The site on this anti-sigma factor antagonist from Lentzea poses a mixed chemical problem: a strand offers backbone hydrogen bonds, while the neighbouring loop and helix scatter charged side chains among hydrophobic ones. A binder must cover the greasy parts without stranding a charge. All structures and binding outcomes here were computed, not measured.

Target sequence: MHDQVPVTAVRGEIDMGTEQLIQDAVGAELAERPALLVLDLTEVGYMGSVGLNLLVCNHVRARDQGTRLAVVASGGFVRRALVLSGVDNLLELHHDLESALRSG

The starting design, a 79-residue minibinder: SREAAERAADRVFEAFAASPDWVRSPDGDSLERDRPVTIGGRVYDRVHTRLRRDDGRLVPELRDEDGNLLRRIILVALN

Backbone model:
């Protein structure tokens, strides 16, 4: 079944207080083993190092189970953090949701 | 579609509910838990989280022991 693409969108901050909530939501979607999962971070205003770890770990999990993980970061803090850490080189990163959905 | 988003949000909500860390409210519309959390370098010994469903969204709110709002995020499952 691959008629619809799950999209997890987050608004707010990704830090030690919120990371587990976000991981649990992403994990619930990954458990369905979709062909593509989109993680939309366009409305995230802050992402600490725990957020970078969250993205790396889910990249690995998705790859290992055969799910393509696409991450949306339109700019701002999150995209700069990804580029500065080099994590952008690991991820399938898009500027907007339409691009992520079209590439599937 | 809105219906698909609501079903996805319900699926995610029930995934949270399956964890022993969360207690379902008496009305069934929210989940609650308490745990220590570090936010912005400050350790909070007990943070109360209430996660509710709202029109296809999941809205966790984190509060300290005095009831002050520390974080509010919105999780949206879209199709």
């Amino acid at each position: 079944m691959h008629d619809q693409v799950p999209v997890t969108a987050v608004r707010g901050e990704i830090d030690m207080g919120t990371e587990q909530l976000i991981q649990d939501a992403v994990g619930a979607e990954l458990a369905e083993r979709p062909a593509l999962l989109v993680l939309d971070l366009t409305e995230v205003g802050y992402m600490g190092s725990v957020g970078l770890n969250l993205l790396v770990c889910n990249h690995v999990r998705a790859r290992d189970q055969g799910t393509r993980l696409a991450v949306v970061a339109s700019g701002g803090f999150v995209r700069r953090a990804l580029v500065l850490s080099g994590v952008d080189n690991l991820l399938e990163l898009h500027h907007d949701l339409e691009s992520a959905l079209r590439s599937g | 579609s809105r219906e698909a988003a609501e079903r996805a949000a319900d699926r995610v909500f029930e995934a949270f509910a399956a964890s022993p860390d969360w207690v379902r409210s008496p009305d069934g519309d929210s989940l609650e838990r308490d745990r220590p959390v570090t936010i912005g370098g400050r350790v909070y010994d007990r943070v109360h989280t209430r996660l509710r469903r709202d029109d296809g969204r999941l809205v966790p709110e984190l509060r300290d022991e005095d009831g002050n709002l520390l974080r509010r995020i919105i999780l949206v499952a879209l199709n």

The binder's sixth strand paired with target Ala9 and Arg11, its first helix lay against the target helix around Ala25, and its sheet covered target Gly17 and Leu21. Every substitution below was made in the binder, on the current lead, initially the starting design.

## Round 1: Leu62 and Leu78

Leu62→Gln altered a contact with target Gly17, and Leu78→Val a glancing one with target Val5 and Val7. The result was a predicted loss, with no reliable pose. Polar glutamine may cover glycine's exposed backbone poorly, though either substitution could be responsible.

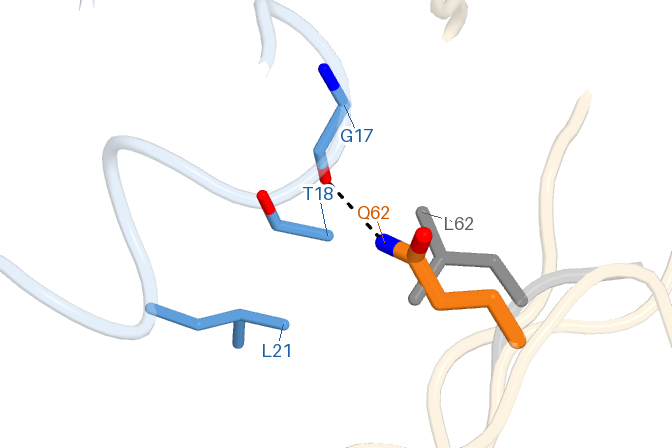
Leu62→Gln near target Gly17, Thr18 and Leu21, with the old side chain gray, the new one orange and target residues blue. Each close-up shows one of several predicted models, with close polar atoms joined by dashes; a bond that most other predictions lack is treated as absent in the text.

## Round 2: The sheet face

Arg35→Tyr, Ile39→Gln, Arg71→Asn and Ile73→Asp came together. Arg35 had grazed target Met16, Gly17 and Gln20, and Ile39 touched Gly17. Arg71 formed a salt bridge with target Asp15, while Ile73 lay against target Arg11, Gly12, Thr18 and Ile22. A large predicted loss followed, and placement became uncertain. Losing the salt bridge and burying an aspartate are both plausible costs.

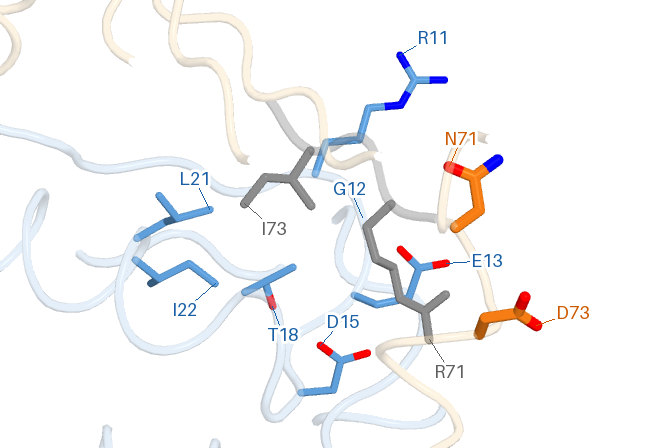
Ile73→Asp and Arg71→Asn, overlaid on the earlier pose, near target Asp15, Thr18 and Ile22.

## Round 3: Arg11 and Phe16

Binder Arg11→Lys changed the partner of target Glu29, and Phe16→Glu removed a ring resting on target Leu21, Asp24 and Ala25. Predicted binding was essentially unchanged, and neither was kept. The pose shifted: lysine paired with target Glu32, and glutamate still touched Leu21 despite the like charge of Asp24 nearby. This helix seems able to accommodate some change.

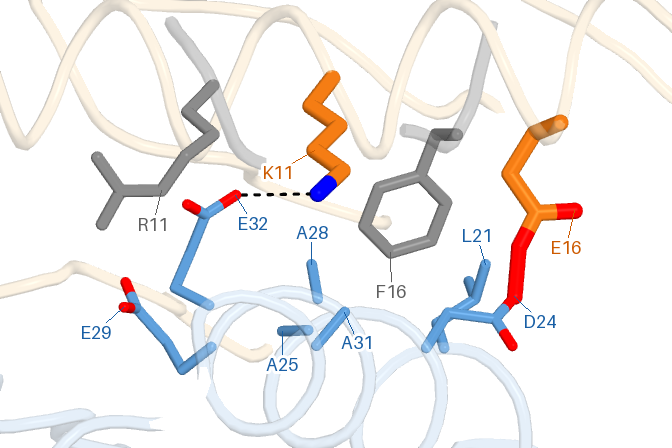
Phe16→Glu and Arg11→Lys near target Leu21, Asp24, Glu29 and Glu32.

## Round 4: Helix and sheet

Val12→Ala trimmed a contact with target Ala25 and Ala28. Phe16→Lys and Thr49→Asp replaced neighbours of target Leu21, and Leu62→Lys a neighbour of Gly17. The predicted loss was large, leaving no dependable complex. Several charges arriving on a largely nonpolar surface probably cost too much desolvation.

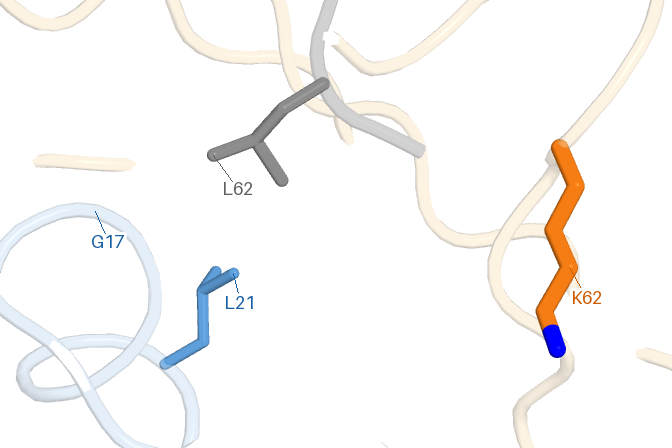
Leu62→Lys, overlaid on the earlier pose, near target Gly17 and Leu21.

## Round 5: Ala4 and Leu62

Ala4→Leu changed a helix position without steady target contact, and Leu62→Ile reshaped the side chain over target Gly17. The prediction held level, so the current lead stayed. Leu4 remained out of contact, while Ile62 reached target Thr18 and Leu21 as well as Gly17. Similar size and hydrophobicity probably explain the tolerance.

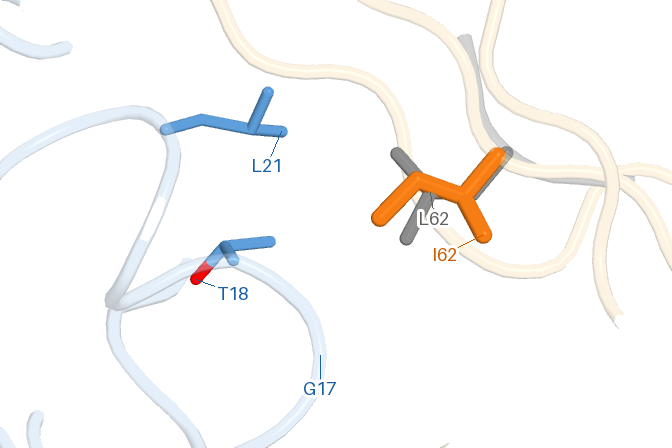
Leu62→Ile beside target Gly17, Thr18 and Leu21.

## Round 6: Toward the pairing strand

Ala4→Leu returned with Leu62→Pro, over target Gly17, and with Ile74→Val and Leu75→His. Ile74 had hydrogen-bonded through its backbone to target Arg11, and Leu75 nestled against target Val10 and Ile22. This brought a large predicted loss and no settled pose. Proline can disrupt a strand, and histidine may suit that hydrophobic patch poorly.

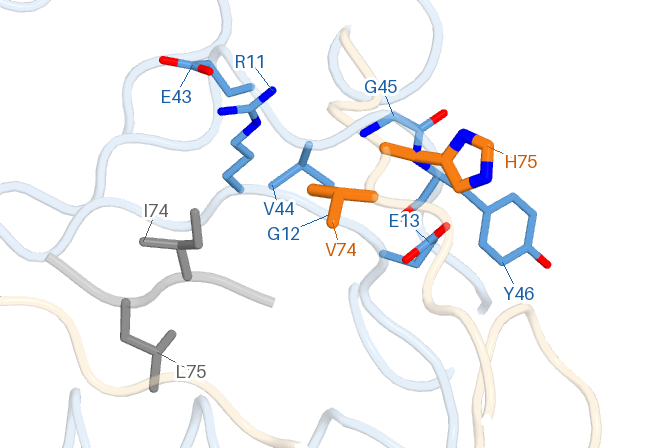
Ile74→Val and Leu75→His, overlaid on the earlier pose, near target Arg11, Gly12 and Glu13.

## Round 7: Redistributing charge

Ala8→Asp and Ala15→Glu replaced helix residues skimming target Glu29 and Ala28, respectively. Val37→Leu enlarged a contact with target Gly17, and Arg71→Lys altered the partner of Asp15. The outcome was a predicted loss, with the docking unresolved. The new acids may have been repelled by the acidic target helix, and lysine may not reproduce arginine's reach.

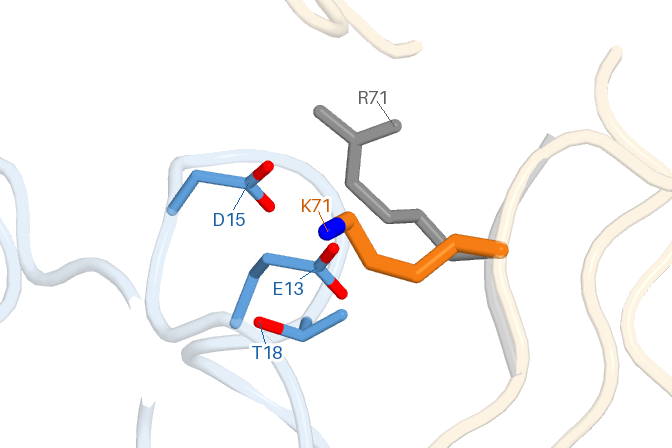
Arg71→Lys, overlaid on the earlier pose, near target Glu13, Asp15 and Thr18.

## Round 8: Ala15 and Arg33

Ala15→Leu and Arg33→Tyr changed residues that only brushed the target, the first at Ala28 and the second at Gln20 and Leu21. They produced a predicted loss without a trustworthy pose. Such faint original contacts do not explain it.

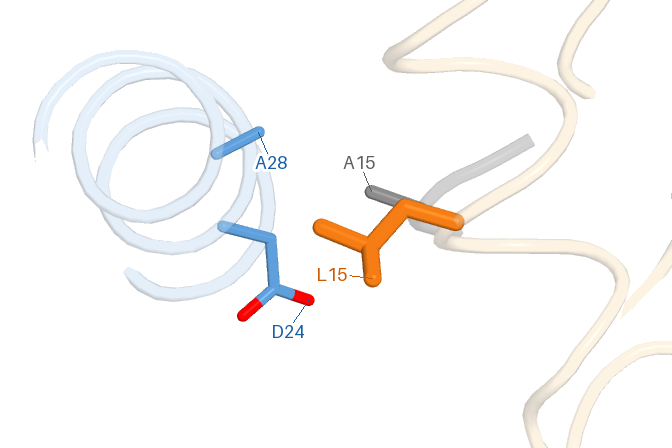
Ala15→Leu near target Asp24 and Ala28.

## Round 9: Arg11, Arg71 and two alanines

Binder Arg11→Met and Arg71→Thr removed the partners of target Glu29 and Asp15. Alongside came Ala4→Val, away from the target, and Ala77→Val, marginally touching target Val7. A loss was predicted, and no clear binding mode emerged. Uncharged replacements cannot maintain those salt bridges, which is a likely contributor.

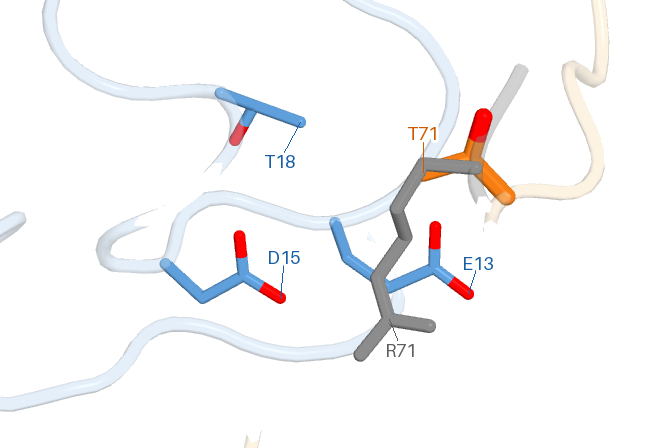
Arg71→Thr, overlaid on the earlier pose, near target Glu13, Asp15 and Thr18.

## Round 10: Phe16 and the periphery

Phe16→Tyr added a hydroxyl to the ring on target Leu21, Asp24 and Ala25. Asp21→Glu changed a binder loop residue lacking steady contact, while Arg33→Asn and Leu78→Pro changed ones skirting target Gln20 and Val7, respectively. The variant showed a predicted loss and could not be placed securely. Proline lacks a backbone NH and might hinder strand pairing, but its effect was not isolated.

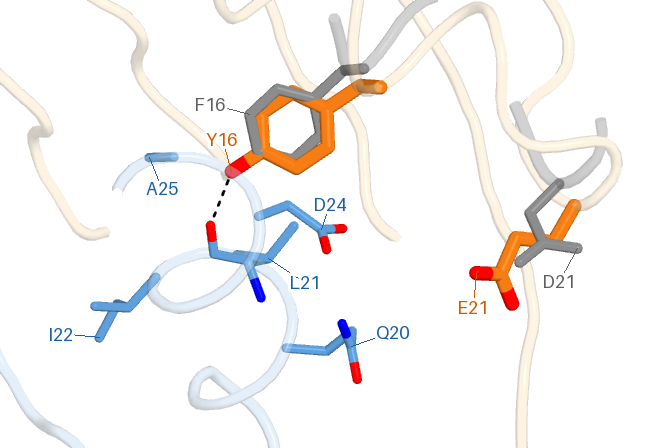
Phe16→Tyr and Asp21→Glu near target Gln20, Leu21, Asp24 and Ala25.

## Round 11: Leu62 and Arg72

Leu62→Phe put a ring over target Gly17, and Arg72→Ala removed a side chain grazing target Arg11 and Glu13. Here the model gave a predicted loss and an uncertain pose. Since isoleucine was tolerated at 62, the space may suit a medium aliphatic group better than a ring, although Ala72 could also have mattered.

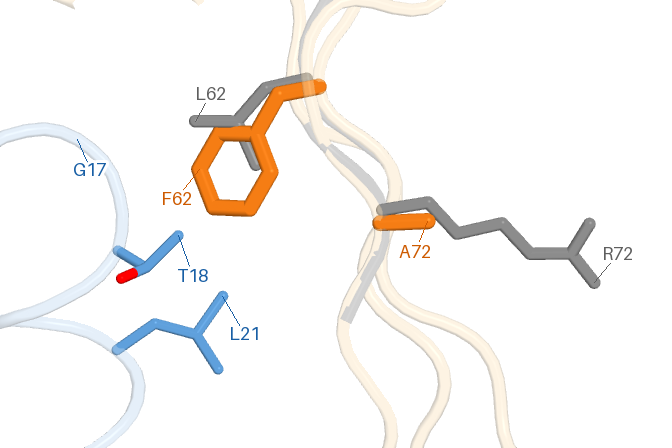
Leu62→Phe, from the variant also carrying Arg72→Ala, near target Gly17, Thr18 and Leu21.

## Round 12: Arg35 and Arg71

Arg35→Tyr changed a light contact around target Met16, and Arg71→Tyr replaced the residue lying along target Glu13 and Thr18 and pairing with Asp15. The pair caused a large predicted loss, with no convincing complex. Removing positive charge beside this acidic loop is a likely reason, but both substitutions removed an arginine.

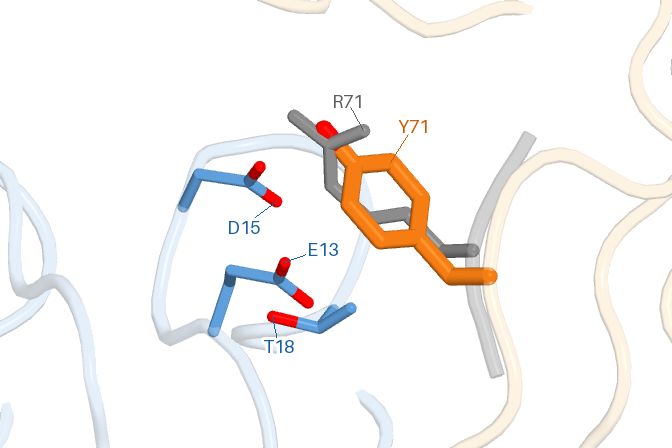
Arg71→Tyr, overlaid on the earlier pose, near target Glu13, Asp15 and Thr18.

## Round 13: Along the sixth strand

Arg71→Leu, Ile73→Val and Ile74→Leu altered contacts with target Asp15, Ile22 and Arg11, respectively, while Ala4→Glu lay outside the interface. A large predicted loss resulted, again without a firm pose. Leucine cannot form the salt bridge, and the shorter valine may leave a gap.

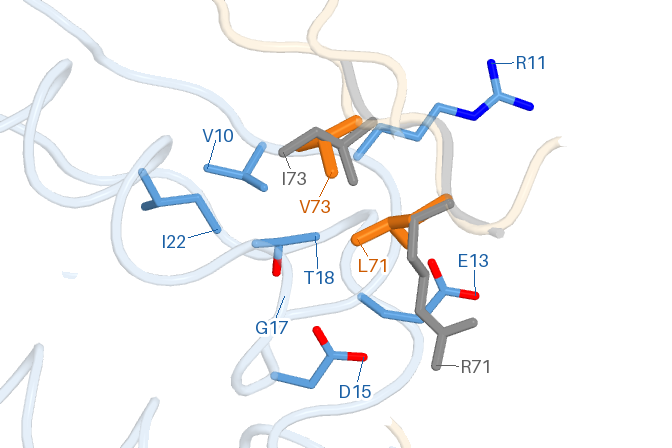
Ile73→Val and Arg71→Leu, overlaid on the earlier pose, near target Asp15, Thr18 and Ile22.

## Round 14: Arg35 and Leu78

Arg35→Asn and Leu78→Ile changed fringe contacts, near target Met16 and Val7 respectively. The predicted outcome was about even, and neither was retained. Asn35 made no steady contact, while Ile78 lay against target Val7 and hydrogen-bonded to its backbone. The longer strand pairing gave no evident net benefit.

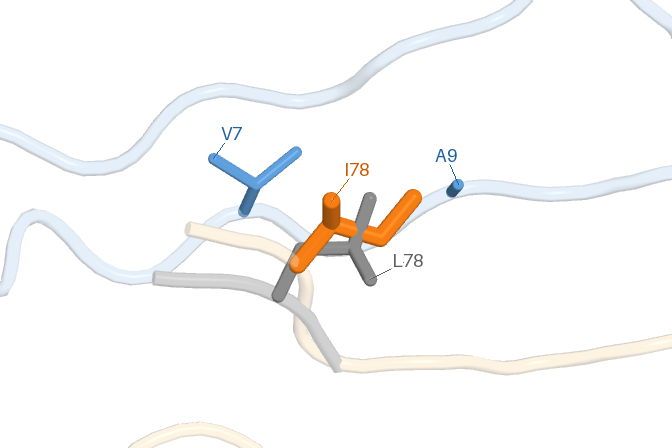
Leu78→Ile beside target Val7 and Ala9.

## Round 15: Val37 and Ala77

Val37→Glu replaced a residue resting on target Gly17, and Ala77→Asn one just reaching target Val7. This gave a predicted gain, and the variant became the current lead. Glu37 had no steady contact, but Asn77 hydrogen-bonded to target Thr8. That added grip on the target strand may explain the gain.

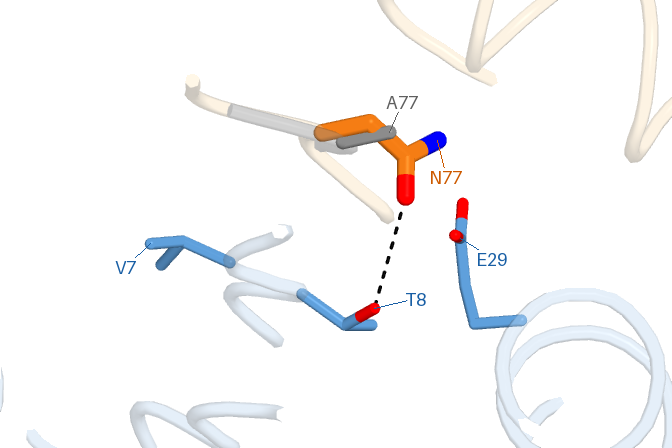
Ala77→Asn near target Val7, Thr8 and Glu29.

## Round 16: Three arginines and Ile74

Arg33→Ile, Arg35→Lys and Arg72→Gln changed slight contacts with target Leu21, Gln20 and Arg11, respectively. Ile74→Val shortened the side chain against target Arg11. The predicted loss was large and the pose indeterminate. Val74 had also featured in round 6's loss, but the contacts single out no cause.

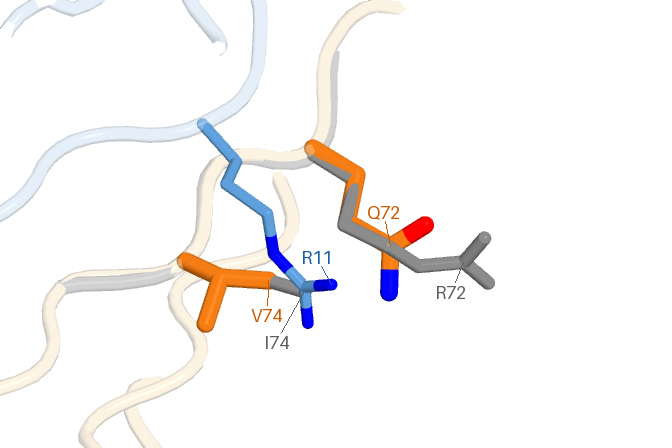
Ile74→Val and Arg72→Gln near target Arg11.

## Round 17: Ile74 and Asn77

Ile74→Glu placed an acid where isoleucine had lain against target Arg11, and Asn77→Leu removed the side chain hydrogen-bonded to target Thr8. A large predicted gain made this the current lead. Glu74 preserved the backbone bond and packing while adding a salt bridge to target Arg11, and Leu77 rested against Thr8. Charge complementarity probably helped, as may leucine's nonpolar contact, but their shares are unknown.

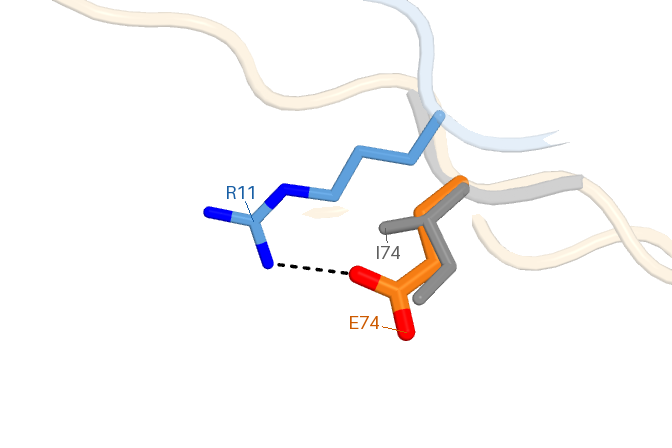
Ile74→Glu beside target Arg11.

## Round 18: Glu37, Leu78 and outlying positions

Ala5→Ser and Asp29→Arg changed binder residues without steady target contact. Glu37→Val reverted a residue now skimming target Met16 and Gly17, and Leu78→Lys altered one now paired with target Val7. The set yielded a predicted gain and was adopted.

Ser5 and Arg29 stayed out of contact, Val37 again covered Gly17, and Lys78 kept the packing and backbone bond to Val7. Leu77 also reached target Glu29, while Thr38's backbone bond to target Gly17 and Arg71's salt bridge to target Glu13 disappeared. Restored packing may have helped, though these mixed changes leave the cause unclear.

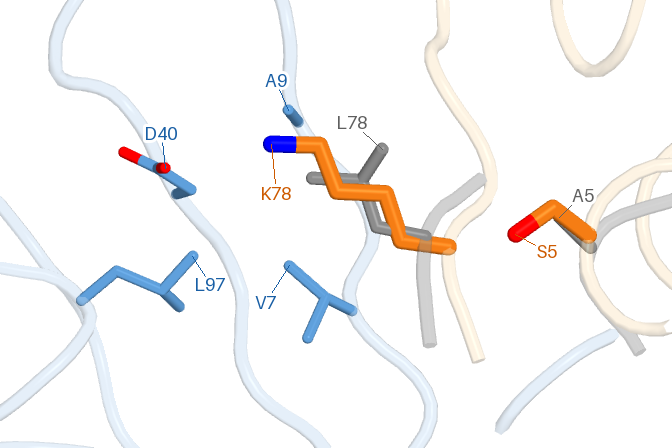
Leu78→Lys and Ala5→Ser, with target Val7, Ala9, Asp40 and Leu97.

## What the target wants

The round 18 design was the best overall, with a confidently modelled interface and a large predicted gain over the start. It carried Ala5→Ser, Asp29→Arg, Ile74→Glu, Ala77→Leu and Leu78→Lys.

Final sequence: SREASERAADRVFEAFAASPDWVRSPDGRSLERDRPVTIGGRVYDRVHTRLRRDDGRLVPELRDEDGNLLRRIELVLKN

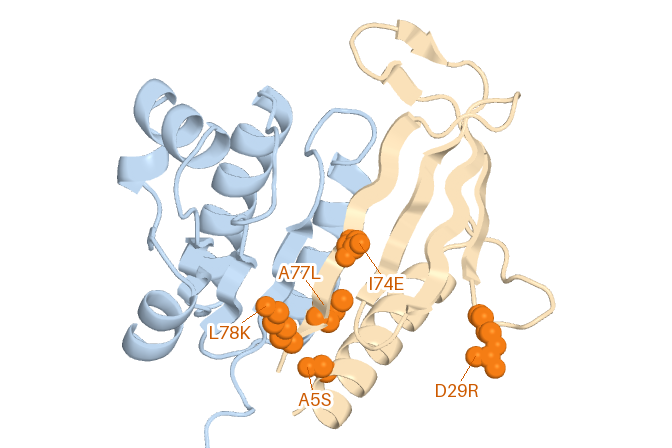
The final complex, with the target pale blue, the binder pale orange and side chains that differ from the start as orange spheres.

The predictions favor a binder strand whose positions 74, 76 and 78 pair with the backbones of target Arg11, Ala9 and Val7. Along it, they favor arginine at 71 for target Asp15, glutamate at 74 for target Arg11, hydrophobic Ile73 and Leu75 against target Ile22, and leucine at 77 against target Thr8.

Elsewhere, the favored design covers target Gly17 with aliphatic residues at 37, 39 and 62, and meets the target helix with Val12, Phe16 and a positive charge at 11. Positions 16, 37 and 78 showed some latitude.

The predictions argue against charged or polar groups at 62, 73 and 75, proline in the strands, a ring at 62, and replacing Arg71, which always accompanied a predicted loss. Each caution rests on combined substitutions, so it remains an inference.